Designing an antibody against the sulfur reduction protein DsrE

The target, DsrE from the Terrabacteria group, possibly a single domain of it: MTAKLLCVGLHATDDQTLAALPFVTALGAKSGGIDVEIALVGEAVYLMKDEVARSVHGVGFPPLSELLEKTISAEIPIWI

The starting antibody Fv: VH: EVQLQQFGAELVKPGASVKISCKASGYTFTTYSIDWVKQSHGKSLEWIGDIWPWADLPVYNQKFKGKATLTVDKSSSTAYMELRSLTSEDTAIYYCARNEEYGLNHWGQGTSVTVSS VL: DIVMTQSPSSLSVSAGEKVTMSCKSSQSSKGHYFRPKKAAWYQQKPGQPPKLLISGASTRESGVPDRFTGSGSGTDFTLTISSVQAEDLAVYYCQNPRNKSGTFGAGTKLELK

The site is largely helical. It includes a hydrophobic patch around Val24, Phe61 and Pro62, a charged stretch bearing Glu66, Glu69 and Lys70, and a flank with Met48, Asp50 and Trp79. Antibody residues carry H: or L: for the heavy or light chain, each numbered sequentially, and unprefixed residues belong to the target. All structures and changes in binding here come from computation, not experiment.

H:Thr31, in CDR-H1, rests against Pro63. What does H:T31E do to the starting design? It gives a predicted loss. The mutant cannot be placed reliably on the target, so its contacts offer no explanation.

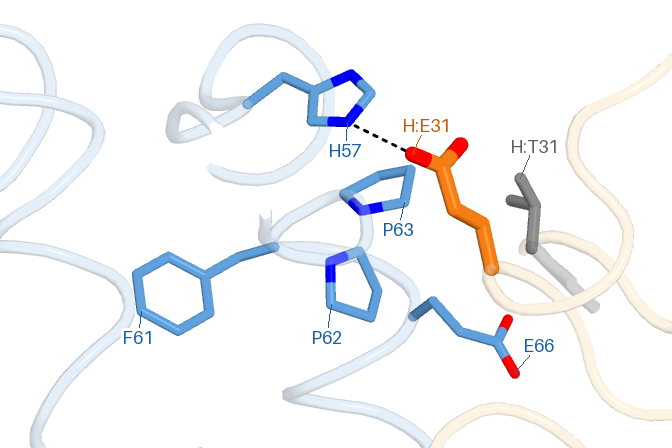
H:T31E near Phe61, Pro62, Pro63 and Glu66, with the old side chain gray, the new one orange and the target's residues blue. Only one of the repeated predictions is pictured each time, with dashes for its possible hydrogen bonds; the text goes by what most predictions agree on, which may be fewer bonds.

H:Trp52, in CDR-H2, covers Leu27, Pro62, Leu67 and Lys70. How does the smaller leucine of H:W52L compare? Predicted binding is about unchanged, and the start remains the running best. Leucine keeps only Lys70, and H:Thr31 leaves Pro63. However, H:Leu57 now lies against Lys30 and Lys70 and forms a backbone hydrogen bond to the latter, which may compensate.

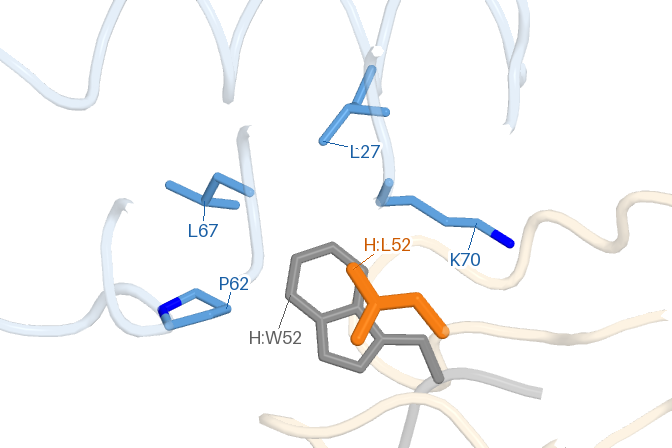
H:W52L with Leu27, Pro62, Leu67 and Lys70.

What if H:T31K puts a positive charge where the threonine meets Pro63? The result is a predicted loss, with no dependable pose. Both charges have now fared worse here in the starting design, so the sign alone is unlikely to be the cause.

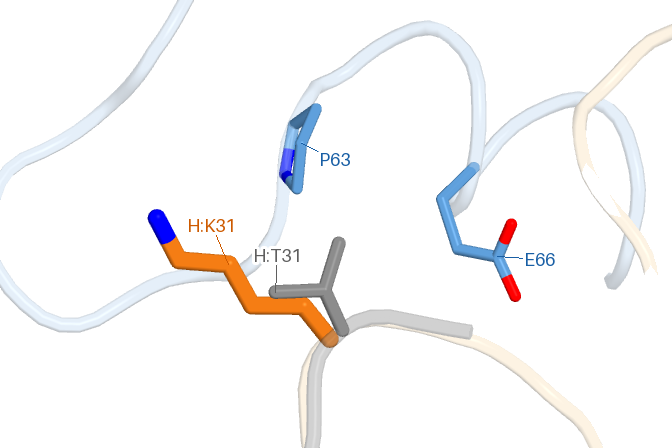
H:T31K beside Pro63 and Glu66.

H:Tyr32 touches Glu66, and L:His32 touches Trp79. What comes of exchanging their rings through H:Y32H and L:H32F? The pair brings a predicted loss. The mutant's position is uncertain, and neither edit can be singled out.

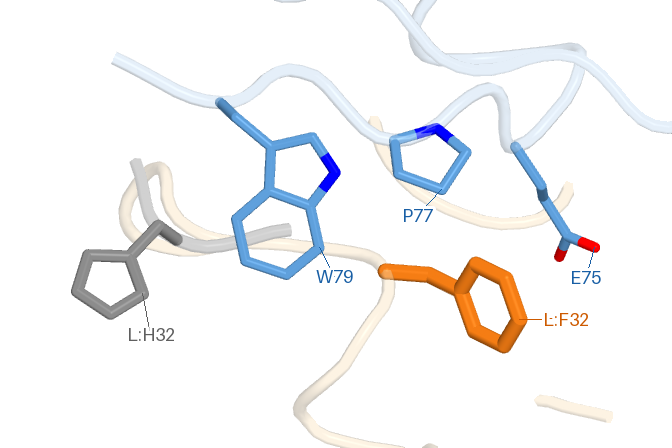
L:H32F, laid onto the earlier design's pose, near Glu75, Pro77 and Trp79.

L:Arg35 forms a salt bridge with the target's Asp50 and a hydrogen bond to the Met48 backbone, while L:Asn99 only grazes Ser73 and Glu75. Can the arginine be relocated with L:R35N and L:N99R? A predicted loss follows, without a trustworthy pose. Asparagine cannot make the salt bridge, a plausible cost, though the added arginine could also be responsible.

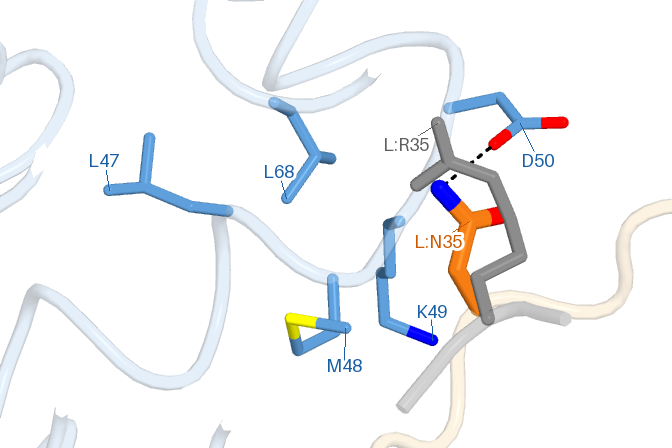
L:R35N among Leu47, Met48, Asp50 and Leu68.

H:Glu101, in CDR-H3, forms a salt bridge with Arg54, and H:Trp52 still covers Leu27, Pro62, Leu67 and Lys70. What happens with H:E101S and H:W52L together? This is a predicted gain, and the mutant becomes the running best.

H:Ser101 gives up Arg54 for backbone hydrogen bonds to Glu66 and Glu69, while H:Leu52 touches only Lys70. Elsewhere, H:Asp50 gains a hydrogen bond to Ser73, H:Trp54 reaches Leu67, and H:Thr31 shifts from Pro63 to Pro62. Since the leucine alone changed little, the serine probably makes the difference, at least in its company. A short, neutral side chain may let the loop settle against the two glutamates.

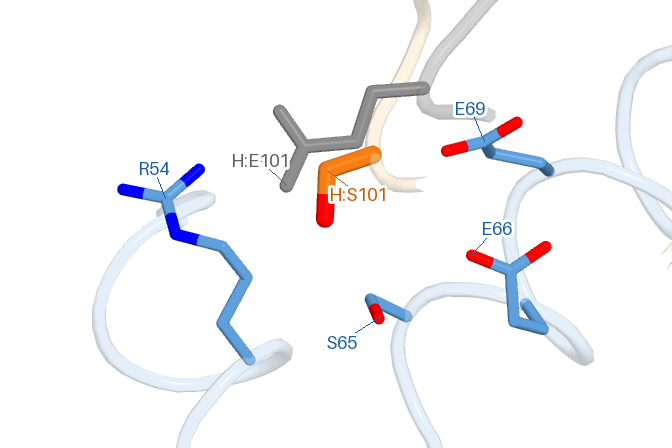
H:E101S with Arg54, Ser65, Glu66 and Glu69.

H:Asp50 now pairs with Lys70 and hydrogen-bonds to Ser73, and H:Leu52 lies against that same lysine. How do H:D50N and H:L52R fare? They produce a large predicted loss and no reliable placement. Removing a negative charge and adding a positive one beside Lys70 could turn attraction into repulsion.

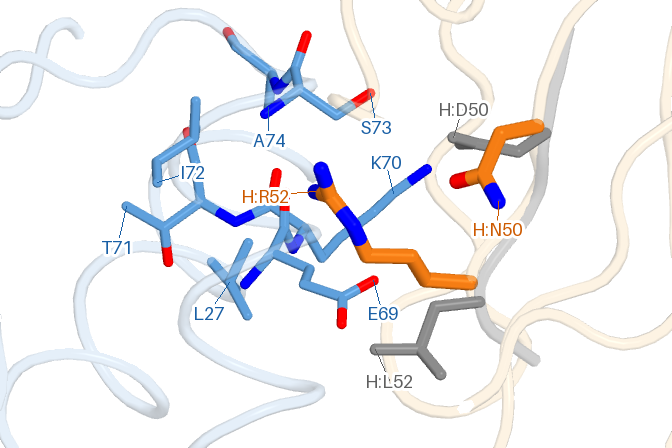
H:L52R and H:D50N, laid onto the earlier design's pose, around Leu27, Glu69, Lys70 and Ser73.

L:Tyr33 sits against Trp79 in the running best. What if L:Y33R is combined with H:D50T, which replaces the partner of Lys70 and Ser73? The predicted loss is large, and the pose is unresolved. Threonine cannot supply the salt bridge, and arginine may suit a hydrophobic surface poorly, but the two effects cannot be separated.

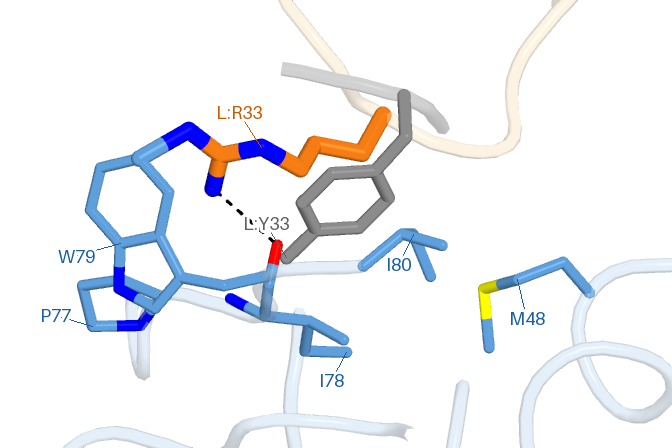
L:Y33R near Met48, Ile78, Trp79 and Ile80.

H:Ser33 brushes Lys70, and H:Leu52 presses against it. What do H:S33D and H:L52P make of this corner? A large predicted loss results, with no clear pose. Proline might distort CDR-H2, or the new aspartate might sit unfavorably near H:Asp50.

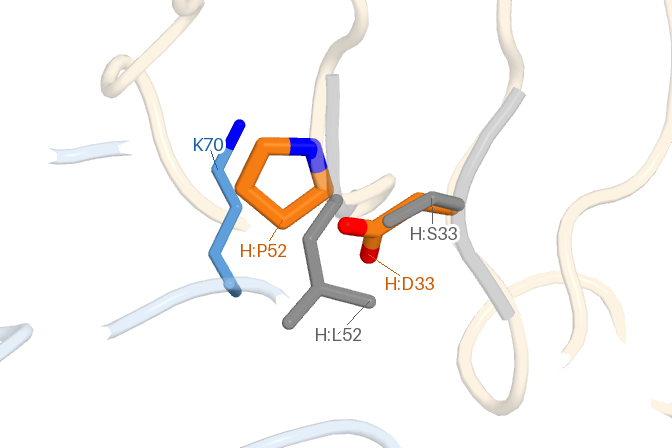
H:S33D and H:L52P, laid onto the earlier design's pose, beside Lys70.

H:Trp54 covers Val24, Phe61, Pro62 and Leu67, while L:Phe34 touches Met48 and Ile72. What follows when H:W54Y and L:F34S shrink both? The mutant shows a predicted gain and takes over as the running best.

H:Tyr54 keeps all but Leu67, and L:Ser34 has no lasting contact. H:Ala55 and H:Asp56 gain backbone hydrogen bonds to Ser31, and L:Tyr33 picks up Ile72. Less bulk may let these neighbors approach, though the credit belongs to the pair.

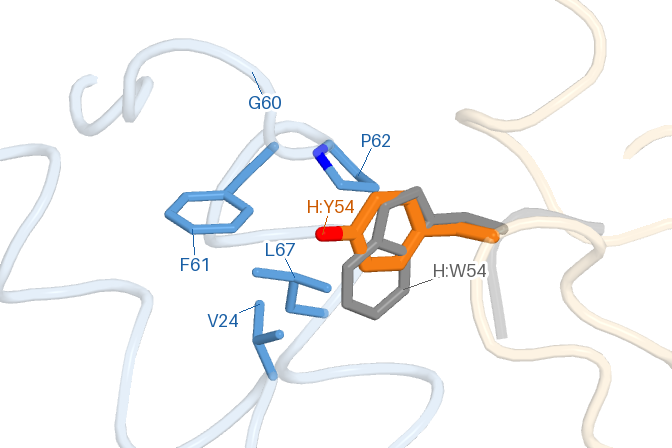
H:W54Y against Val24, Phe61, Pro62 and Leu67.

H:Asp56 now has its backbone bond to Ser31, and L:Tyr33 lies on Met48 and Ile72. What is the effect of H:D56G with L:Y33L? It is a large predicted loss. Glycine makes no stable contact, leucine retains only Met48, and H:Tyr102 loses its backbone hydrogen bond to Glu69. A more flexible CDR-H2 and reduced hydrophobic coverage could both contribute.

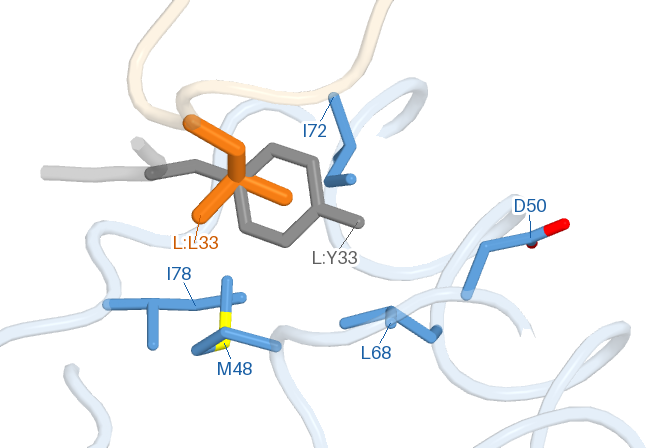
L:Y33L with Met48, Leu68, Ile72 and Ile78.

L:Lys38 has no persistent contact with the target. Does L:K38R change anything? Predicted binding stays roughly level, so the lysine is kept. Arginine does form a salt bridge with the target's Asp50, but an exposed charge pair may add little once the cost of displacing water is paid.

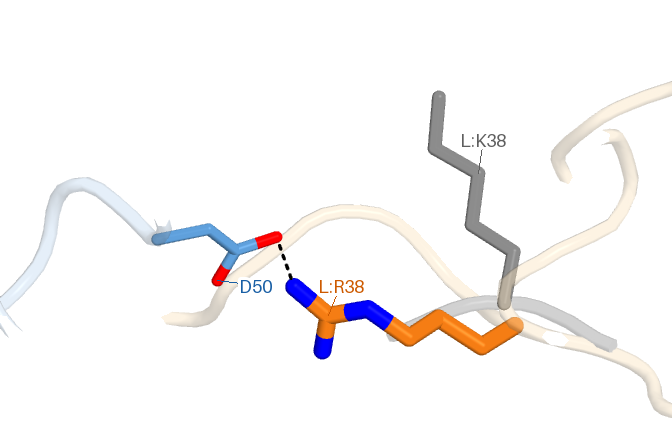
L:K38R beside the target's Asp50.

H:Ser101 makes a backbone hydrogen bond to Glu66. How does H:S101R do beside this acidic stretch? The outcome is a large predicted loss. Arginine ends up against the like-charged Arg54 without the Glu66 bond, and H:Ala55 and H:Asp56 lose their bonds to Ser31. Both long side chains tried here reach Arg54 and do worse than serine, suggesting that size matters as well as charge.

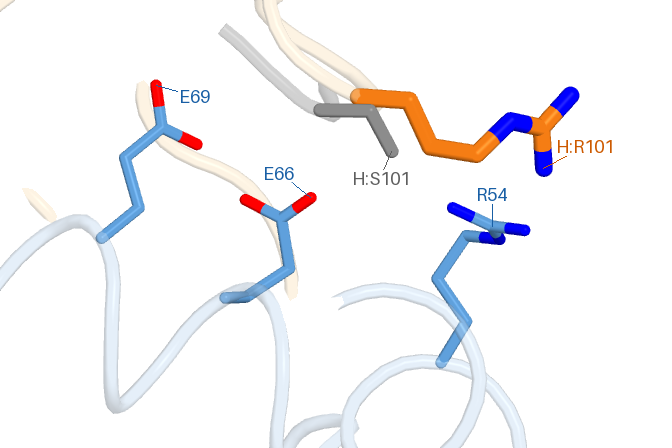
H:S101R among Arg54, Glu66 and Glu69.

H:Thr31 touches both Pro62 and Pro63 in the running best. What does H:T31E do in this setting? It yields a predicted gain and is carried forward. Glutamate keeps both proline contacts, and L:Arg35 gains one with Leu68, which hardly explains the result. The same edit did worse in the starting design, so its value seems to depend on the surrounding interface.

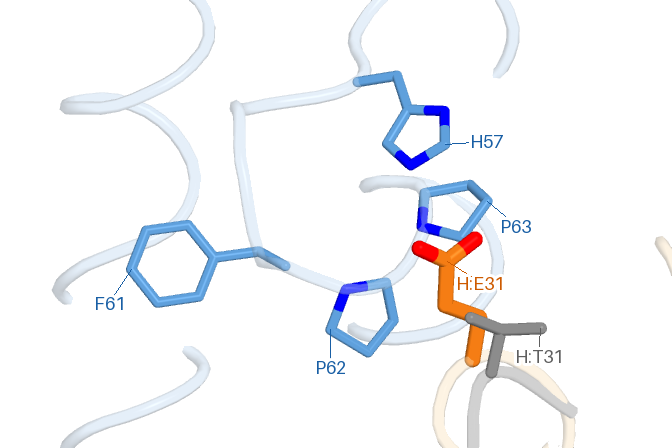
H:T31E with His57, Phe61, Pro62 and Pro63.

H:Asp50 holds Lys70 and Ser73, while H:Tyr102 lies against Glu69 and makes a backbone hydrogen bond to it. What about H:D50A with H:Y102R? The mutant suffers a large predicted loss and cannot be positioned with confidence. Every mutant lacking H:Asp50 has fallen sharply, which points to its salt bridge, although each carried a second edit.

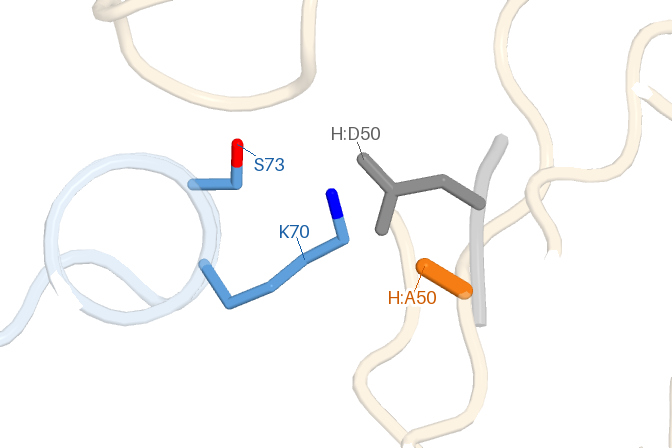
H:D50A facing Lys70 and Ser73.

The best design overall carries H:T31E, H:W52L, H:W54Y, H:E101S and L:F34S. Its predicted binding is far better than the start's, and its modelled interface is moderately confident.

Its sequence: VH: EVQLQQFGAELVKPGASVKISCKASGYTFTEYSIDWVKQSHGKSLEWIGDILPYADLPVYNQKFKGKATLTVDKSSSTAYMELRSLTSEDTAIYYCARNESYGLNHWGQGTSVTVSS VL: DIVMTQSPSSLSVSAGEKVTMSCKSSQSSKGHYSRPKKAAWYQQKPGQPPKLLISGASTRESGVPDRFTGSGSGTDFTLTISSVQAEDLAVYYCQNPRNKSGTFGAGTKLELK

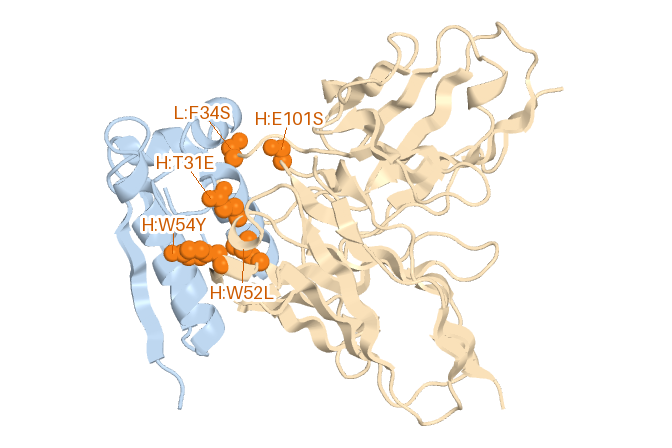
The whole final complex, with the target pale blue, the antibody pale orange and the side chains that differ from the start as orange spheres.

The predictions favor a binder centered on the helix bearing Glu66, Glu69 and Lys70. Lys70 is best met by an aspartate at H:50, which also bonds to Ser73, with leucines at H:52 and H:57 alongside. A small, neutral residue at H:101 suits backbone bonding to the glutamates, supported by H:Asn99 and H:Tyr102 at Glu69.

Around that center, they favor tyrosine at H:54 over Val24, Phe61 and Pro62, paired with serine at L:34, and tyrosine at L:33 over Met48, Ile72 and Ile78. The backbone of H:Asp56 holds Ser31. Positive residues meet the acidic edges, L:Arg35 and L:Lys38 at the target's Asp50 and L:Lys100 at Glu75. Glutamate at H:31 is favored only with the other retained edits in place.

The predictions argue against long, charged side chains at H:101. With less certainty, because these edits came in pairs, they also argue against removing H:Asp50, L:Tyr33 or L:Arg35, placing arginine or proline at H:52, or putting glycine at H:56. Extra bulk or another salt bridge is not by itself a predicted gain on this target.